# An antibody Fv against an Alistipes histidine kinase

The starting design was an antibody Fv of 223 residues, set against helices and neighbouring loops of a histidine kinase from Alistipes. The target sequence may represent just one domain of that protein.

Target: MNGIKKIKQRLFRGYFRVRAHIHVRHWRGHGIHSPFMYGIVRNVFMKDRITGCDTTLYDALRSKRVGHRHAVKIQNLYTHCRLDSFTLIPNVGPPKPASGRNLCILLPDVTLETIAATAHRVSEDKGCMIILSPHRSARHWRFAQQIWQHYPCVSVDRRVMTIYFFNPKLPPQHYRI

Starting design: VH: QVQLQESGPGLVAPSQSLSITCTVSGFSLTRYGVNWVRQPPGKGLEWLGMINYKGNTDYNSALKSRLSISKDNSKSQVFLKMNSLHTDDTARYYCARATWGVMSYWGQGTTLTVSS VL: DIVLTQSPASLSASVGETVTITCRASGNVEFYLAWYQQKQGKSPQLLVYYASFLADGVPSRFSGSGSGTQYSLKINSLQPDDFGSYYCQHFSQTPFTFGGGTKLEIK

In silico complex, binder last:
């Protein structure tokens, strides 16, 4: 009985993974036509293991108790986008932005004020930002949704995290994947 | 480098209309919003309204019926129009680049005098 | 509309003193509050955003604090360049509003 239940769970996970892939390919149509976003779907969101040699960000995220699967996705995003550096933000004020192409990651414990100030700074620097666990409260979730209304960006809502690319070469687009 | 410059008529008679142009450089109006603020002589700052990067506008509640803000992204210009001028509209008028309501860069302002 | 009440409306101080300016909101503006400095004959300049974060180039002797409906701007060791007018401004929702201002004068 337990073996059959396990097999059914694996089949359902396979089905939802395939359905999510098909849905992302066809959903809204317009958003998935972006080569930038298509590359992220294929090389980041559809991967279950680290695909490059660099694990530095993964290790840093794991030391901050970020789950394995999330840390894999974030490391692969960092590698795929060829970012130069990363900053993890606890519940202190926002750091001065690093020079170059920085990935700023807001850990679940940060205050909403820190998220707001960081979004403002990273947007001015045309950088990239991730908010982890934006559904931790209604206020955090509403603020995460407001960012793309006030700051032109490509945003990706994955429920467990929201990702923002403030690069001015990217037309503003908002994805739910 | 970010710059904003207001230009307007200087002197206008009561009951007429005002048009002030904010010419911007060093940033794109498709990426940043602009807010309008005025300051009567010897008095404080008064927010007039905004236009965001998407072209959406909002206005001071007391002045809403007389105000219109628009932009031309290709000319890097934002326009403030105000109808039915009163002498109380005499002020220095500023435009400012904003992200949401945070006004990080301001023009030098242009003075409007409403006098009969 | 949210009304911001600044106090004091004016104050005189000497170089080297520490001053505090307050801003009270008629409704909860959370942390959506900014402070601006305006020197005589000049345009306003952003000092503080999101209640407590200094704009680039602002000296660390300036500090903002507060939450909800009560906010303050503190200036330690006043310098000659600090004299002028100070305004709080909320941006929690439109319409945005400014406080009435505080004029800081040399004693």

All structures and binding outcomes here were computed, and none was measured. Residues are numbered sequentially along each chain, without an antibody numbering scheme.

The light chain laid aromatic side chains along the target helix running from Leu112 to Glu124, while light-chain Glu30 formed a salt bridge with target Arg139. Heavy-chain CDR-H3 met target His120, Glu124, His150 and Tyr151, and heavy-chain Arg31 reached the loops carrying target Pro152 and Pro168. Each trial modified the incumbent, the best design up to that point, and was compared with it.

## The helical face

Trial 1 changed light-chain phenylalanine 31 to aspartate in CDR-L1. With this substitution, predicted binding weakened sharply. The ring had rested against target Leu112, Glu113 and Ala116, whereas the variant could not be placed reliably, leaving its contacts unknown. Aspartate probably suited the site poorly because it removed nonpolar surface and brought a negative charge near Glu113.

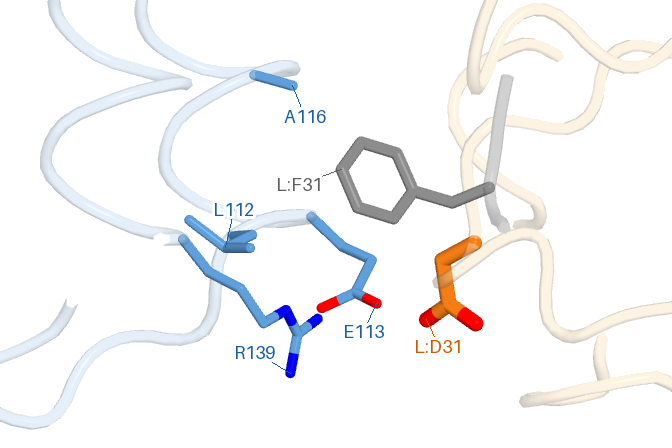
Light-chain phenylalanine 31 to aspartate, with the old side chain gray, the new one orange, and target Leu112, Glu113, Ala116 and Arg139 blue. Only one of the repeated predictions is pictured each time, with dashes for its possible hydrogen bonds; the text follows the consensus of the predictions, so the two can differ.

In trial 2, with heavy-chain threonine 99 to serine in CDR-H3, computed binding came out stronger than for the incumbent. Both residues lay against target Tyr151, and light-chain Phe31 gained contact with target Phe143. Serine keeps the hydroxyl but lacks threonine's methyl group, which may have let the interface settle more comfortably. Ser99 was carried forward.

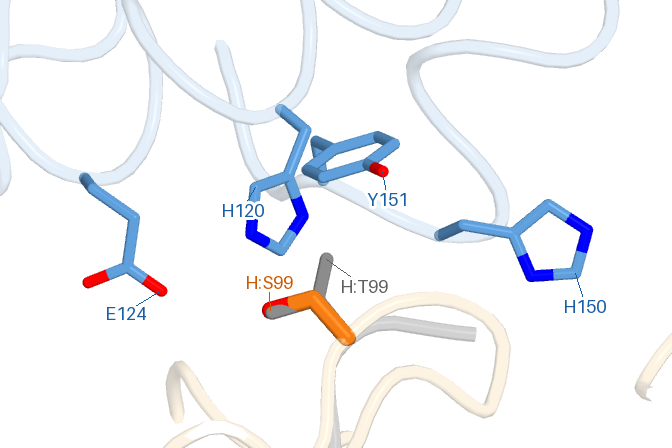
Heavy-chain threonine 99 to serine, near target His120, Glu124, His150 and Tyr151.

Trial 3 changed light-chain tyrosine 49 to threonine, at a framework position. In this variant, predicted recognition of the target was poorer than in the incumbent. Tyrosine had covered target Ala117 and His120, but threonine made no lasting contact, probably because it was too short. Light-chain Ser52 gained a hydrogen bond to target Glu113, while light-chain Phe31 lost target Phe143. Tyr49 stayed.

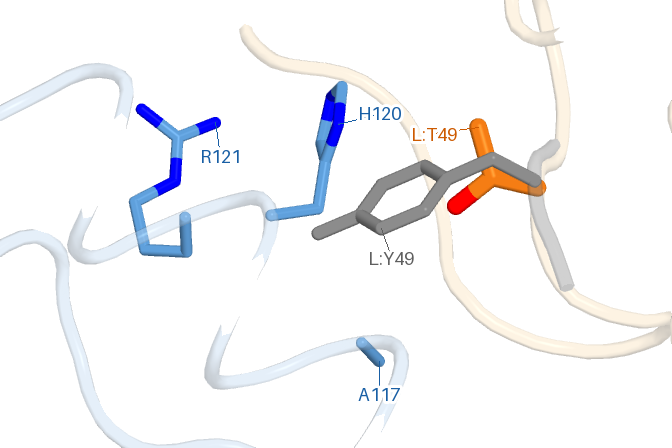
Light-chain tyrosine 49 to threonine, beside target Ala117, His120 and Arg121.

## CDR-H1 and the target's proline-bearing loops

In trial 4, following the substitution of heavy-chain arginine 31 to lysine, the modelled complex was much less stable. In the incumbent, arginine lay against target Pro152, Pro168 and Pro172 and hydrogen-bonded to the backbone of Pro168 and Leu170. Lysine preserved the charge and those bonds, but of the prolines it touched only Pro168.

Elsewhere, heavy-chain Tyr53 exchanged target His150 for Pro172, heavy-chain Trp100 lost target Gln146, and light-chain Phe31 lost target Phe143. Arginine's flat guanidinium group may have supplied a packing surface that lysine could not.

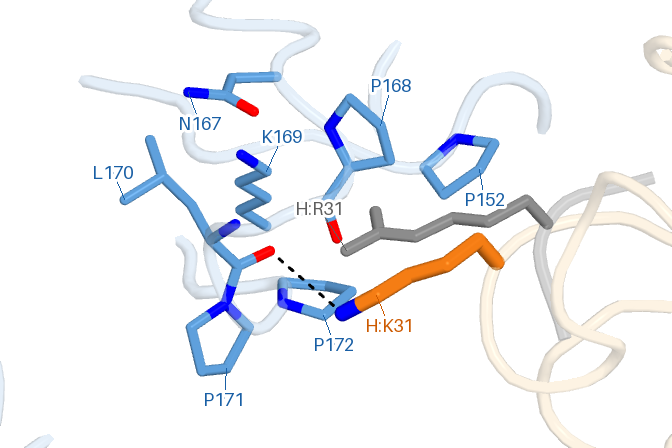
Heavy-chain arginine 31 to lysine, among target Pro152, Pro168, Leu170 and Pro172.

In trial 5, with heavy-chain arginine 31 to phenylalanine, predicted binding held about steady. The ring retained contact with target Pro152, Pro168 and Pro172 without the backbone hydrogen bonds, and heavy-chain Tyr53 lost target His150. Read alongside lysine, this suggested that covering the prolines mattered more than charge or hydrogen bonding. The incumbent kept Arg31.

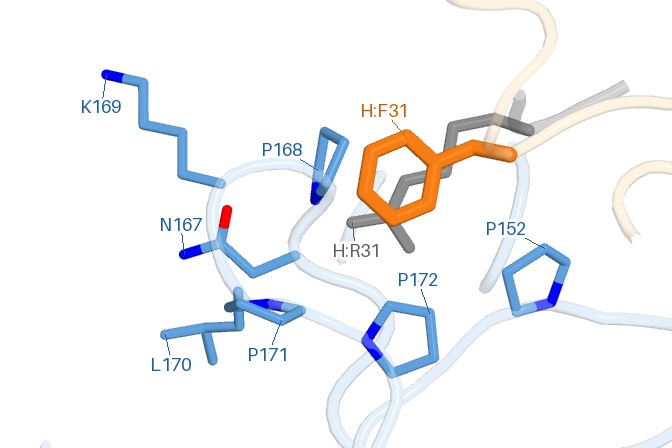
Heavy-chain arginine 31 to phenylalanine, among target Pro152, Pro168, Leu170 and Pro172.

## Around target His120 and Phe143

In trial 6, with heavy-chain serine 104 to glycine in CDR-H3, computed binding came out about equal to the incumbent's. Serine had only grazed target His120 and Glu124, and glycine had no persistent contact. Heavy-chain Tyr53 lost target His150 and light-chain Phe31 lost target Phe143, so neither contact seemed decisive by itself. The substitution was not retained.

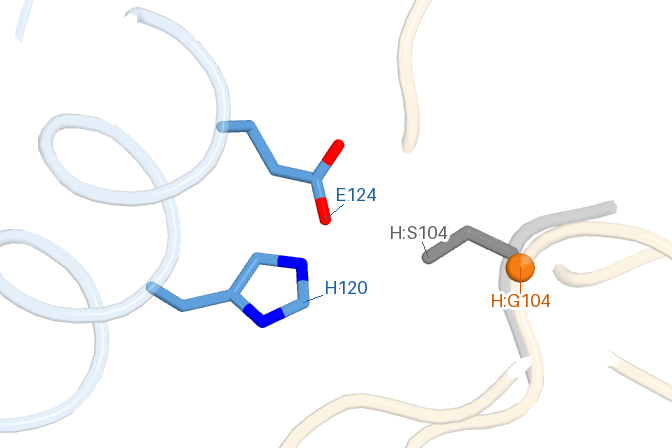
Heavy-chain serine 104 to glycine, near target His120 and Glu124.

Trial 7 changed heavy-chain valine 102 to isoleucine, also in CDR-H3. In this variant, predicted recognition improved over the incumbent. Both side chains pressed against target His120, so no new partner explained the gain. Isoleucine's extra carbon may have filled the space beside the histidine ring more completely. Ile102 joined Ser99 in the incumbent.

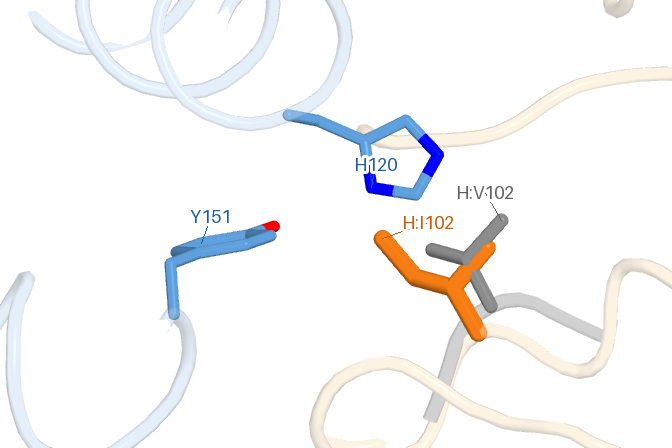
Heavy-chain valine 102 to isoleucine, beside target His120 and Tyr151.

Trial 8 combined light-chain tyrosine 32 to phenylalanine, in CDR-L1, with light-chain tyrosine 49 to methionine. Following these substitutions, the modelled complex was more stable. Tyr32 had only brushed target Phe143 in the incumbent, whereas Phe32 packed against it. Met49 kept target His120 but gave up Ala117. Light-chain Phe53 gained target Thr114 and lost target Pro94, and light-chain Phe31 lost target Ala116.

Removing the hydroxyl at position 32 may have eased the meeting of the rings, and methionine, unlike threonine, was apparently long enough to reach His120. Neither substitution was tested alone, so the credit could not be divided. Both were carried forward.

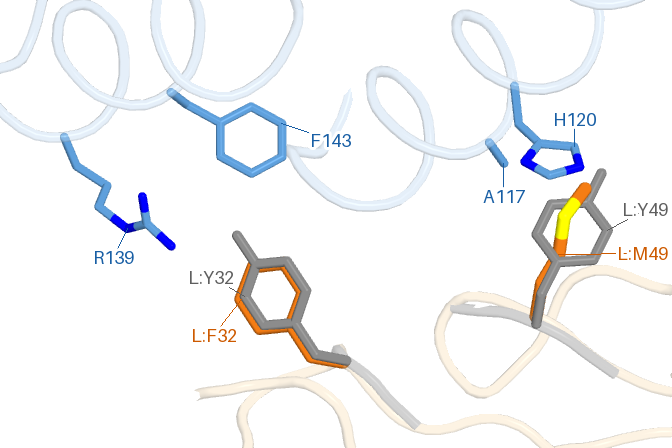
Light-chain tyrosine 32 to phenylalanine and tyrosine 49 to methionine, with target Ala117, His120, Arg139 and Phe143.

## CDR-L1 and the heavy-chain loops

In trial 9, with light-chain phenylalanine 31 to leucine, predicted binding weakened greatly. Phenylalanine had spanned target Leu112, Glu113 and Phe143, while leucine touched only Glu113. Because leucine is also nonpolar, hydrophobicity alone seemed insufficient. Together with the aspartate result, this pointed to a need for the ring's breadth and reach, and Phe31 stayed.

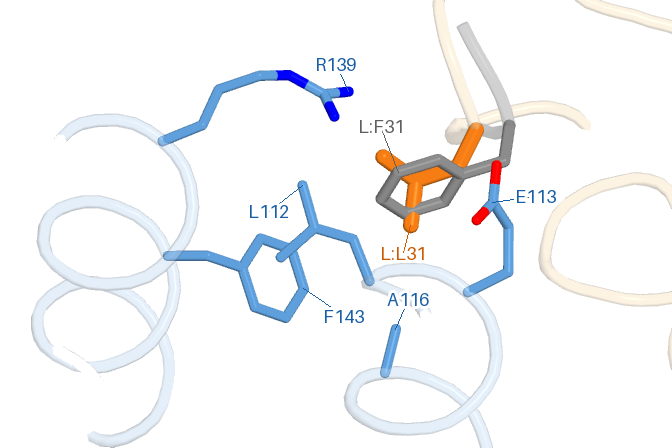
Light-chain phenylalanine 31 to leucine, near target Leu112, Glu113, Ala116, Arg139 and Phe143.

In trial 10, with light-chain glutamate 30 to glycine, computed binding came out far weaker than for the incumbent. The salt bridge to target Arg139 disappeared, and glycine offered no stable contact in its place. Losing the charge pair was the likeliest cause, although glycine could also have loosened CDR-L1. Glu30 was kept.

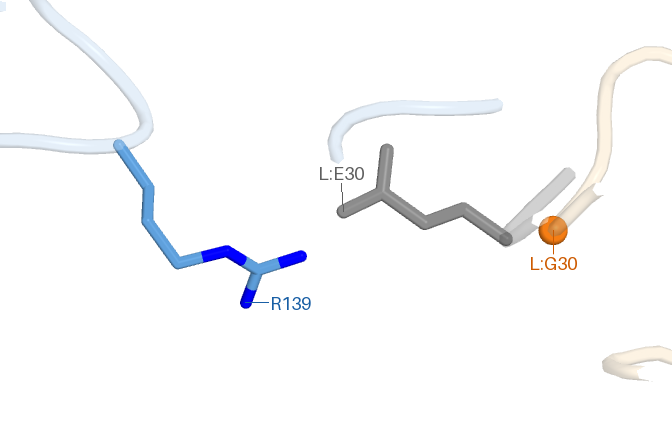
Light-chain glutamate 30 to glycine, opposite target Arg139.

Trial 11 changed heavy-chain tryptophan 100 to tyrosine in CDR-H3. In this variant, predicted recognition was poorer than in the incumbent. Tryptophan had touched target Phe143, Gln146, His150 and Tyr151, and tyrosine retained only His150 and Tyr151. The smaller ring apparently could not cover the whole patch, and Trp100 remained.

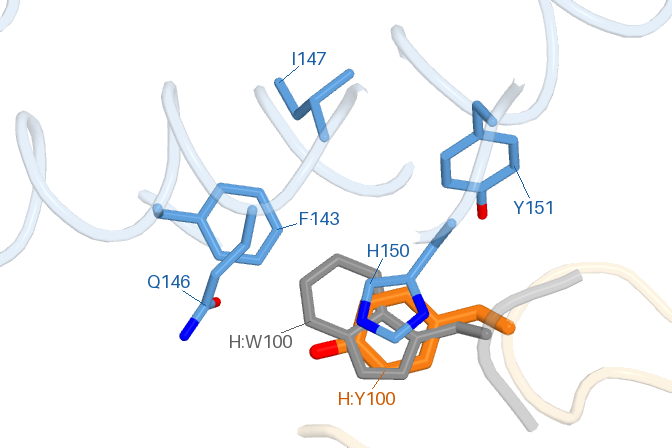
Heavy-chain tryptophan 100 to tyrosine, with target Phe143, Gln146, Ile147, His150 and Tyr151.

In trial 12, following the substitution of light-chain valine 29 to isoleucine, the modelled complex was about equally stable. Neither residue made sustained contact with the target, so this conservative change in CDR-L1 probably had little bearing on the interface. It was not adopted.

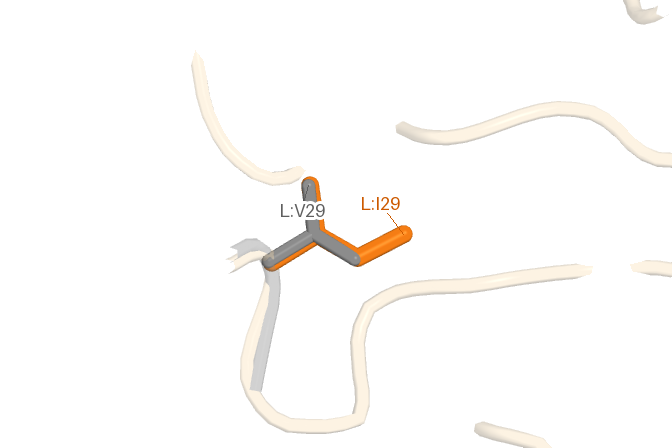
Light-chain valine 29 to isoleucine, with no target residue close enough to be drawn.

Trial 13 paired heavy-chain arginine 31 to glutamine with heavy-chain aspartate 58 to glycine, in CDR-H2. With both substitutions, predicted binding was essentially unchanged. Glutamine lost the hydrogen bond that arginine now made to the backbone of target Pro152, but still lay against Pro152 and Pro168. Position 58 did not engage the target consistently in either form. The result fitted the idea that proline packing mattered most at position 31, although offsetting effects could not be excluded. Neither substitution was kept.

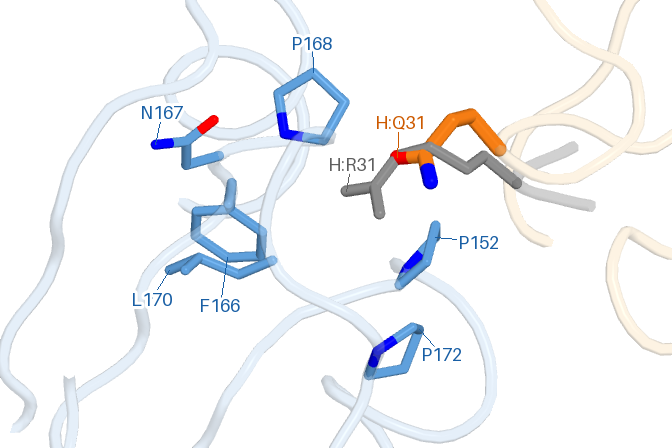
Heavy-chain arginine 31 to glutamine, near target Pro152, Phe166, Pro168 and Pro172.

Trial 14 combined heavy-chain serine 99 to tryptophan with heavy-chain tryptophan 100 to asparagine. Following these substitutions, the complex was predicted to be far less stable. Trp99 kept target Tyr151 and added Ala119 and His120. Asn100 touched and hydrogen-bonded to target His150 but gave up Phe143, Gln146 and Tyr151.

Hydrogen bonds also disappeared between heavy-chain Arg31 and the target Pro152 backbone, and between light-chain Tyr50 and target Tyr151, while light-chain Phe31 lost target Phe143. A large ring at position 99 apparently could not replace one at 100, though the cost of each substitution remained unresolved. The incumbent stood.

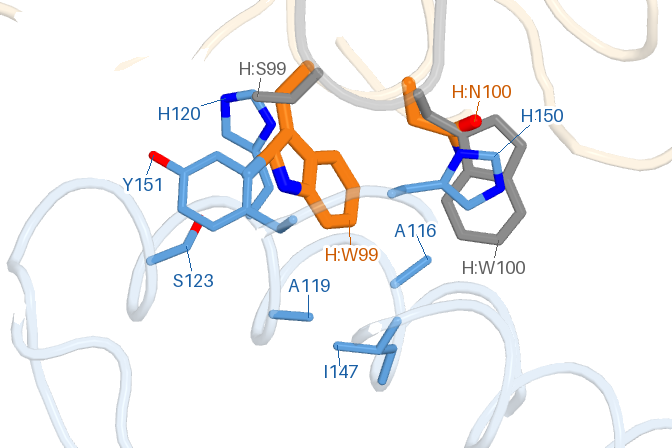
Heavy-chain serine 99 to tryptophan and tryptophan 100 to asparagine, with target Ala119, His120, His150 and Tyr151.

## The whole interface

The best design was the one produced in trial 8, carrying heavy-chain Ser99 and Ile102 with light-chain Phe32 and Met49. Its predicted binding was far better than the starting design's, and its interface was modelled with confidence.

Final design: VH: QVQLQESGPGLVAPSQSLSITCTVSGFSLTRYGVNWVRQPPGKGLEWLGMINYKGNTDYNSALKSRLSISKDNSKSQVFLKMNSLHTDDTARYYCARASWGIMSYWGQGTTLTVSS VL: DIVLTQSPASLSASVGETVTITCRASGNVEFFLAWYQQKQGKSPQLLVMYASFLADGVPSRFSGSGSGTQYSLKINSLQPDDFGSYYCQHFSQTPFTFGGGTKLEIK

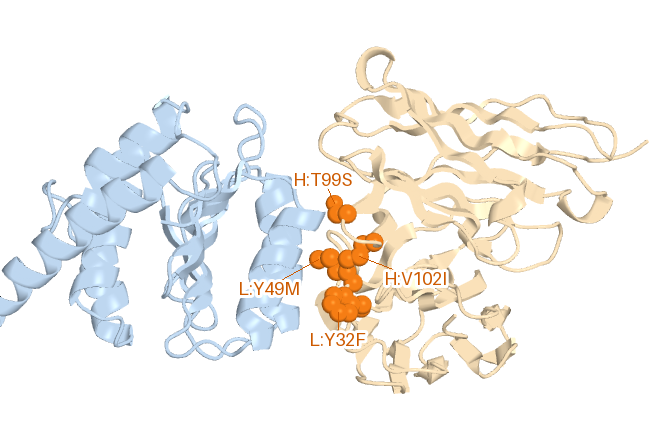
The final complex, with the target pale blue, the binder pale orange, and side chains that differ from the start as orange spheres.

The predictions favored broad aromatic side chains on the target's helices: light-chain Phe31 across Leu112, Glu113 and Phe143, and heavy-chain Trp100 across Phe143, Gln146, His150 and Tyr151. They also favored acidic light-chain Glu30 opposite target Arg139, small heavy-chain Ser99 beside target Tyr151, and nonpolar heavy-chain Ile102 against target His120. Light-chain Phe32 and Met49 were favored as a pair, meeting target Phe143 and His120 respectively.

Heavy-chain position 31 appeared to need a side chain covering both target Pro152 and Pro168, with charge optional. The final model also held the salt bridge from heavy-chain Arg97 to target Glu124 and the contacts of heavy-chain Tyr53 and light-chain Tyr50 and Phe53, although these positions were never varied.

The predictions argued against aspartate or leucine at light-chain 31, glycine at light-chain 30, threonine at light-chain 49, lysine at heavy-chain 31, and shrinking or relocating the heavy-chain tryptophan at 100. Overall, they favored preserving the rings of light-chain Phe31 and heavy-chain Trp100 and the salt bridge to target Arg139, while adjusting the fit of the side chains around them.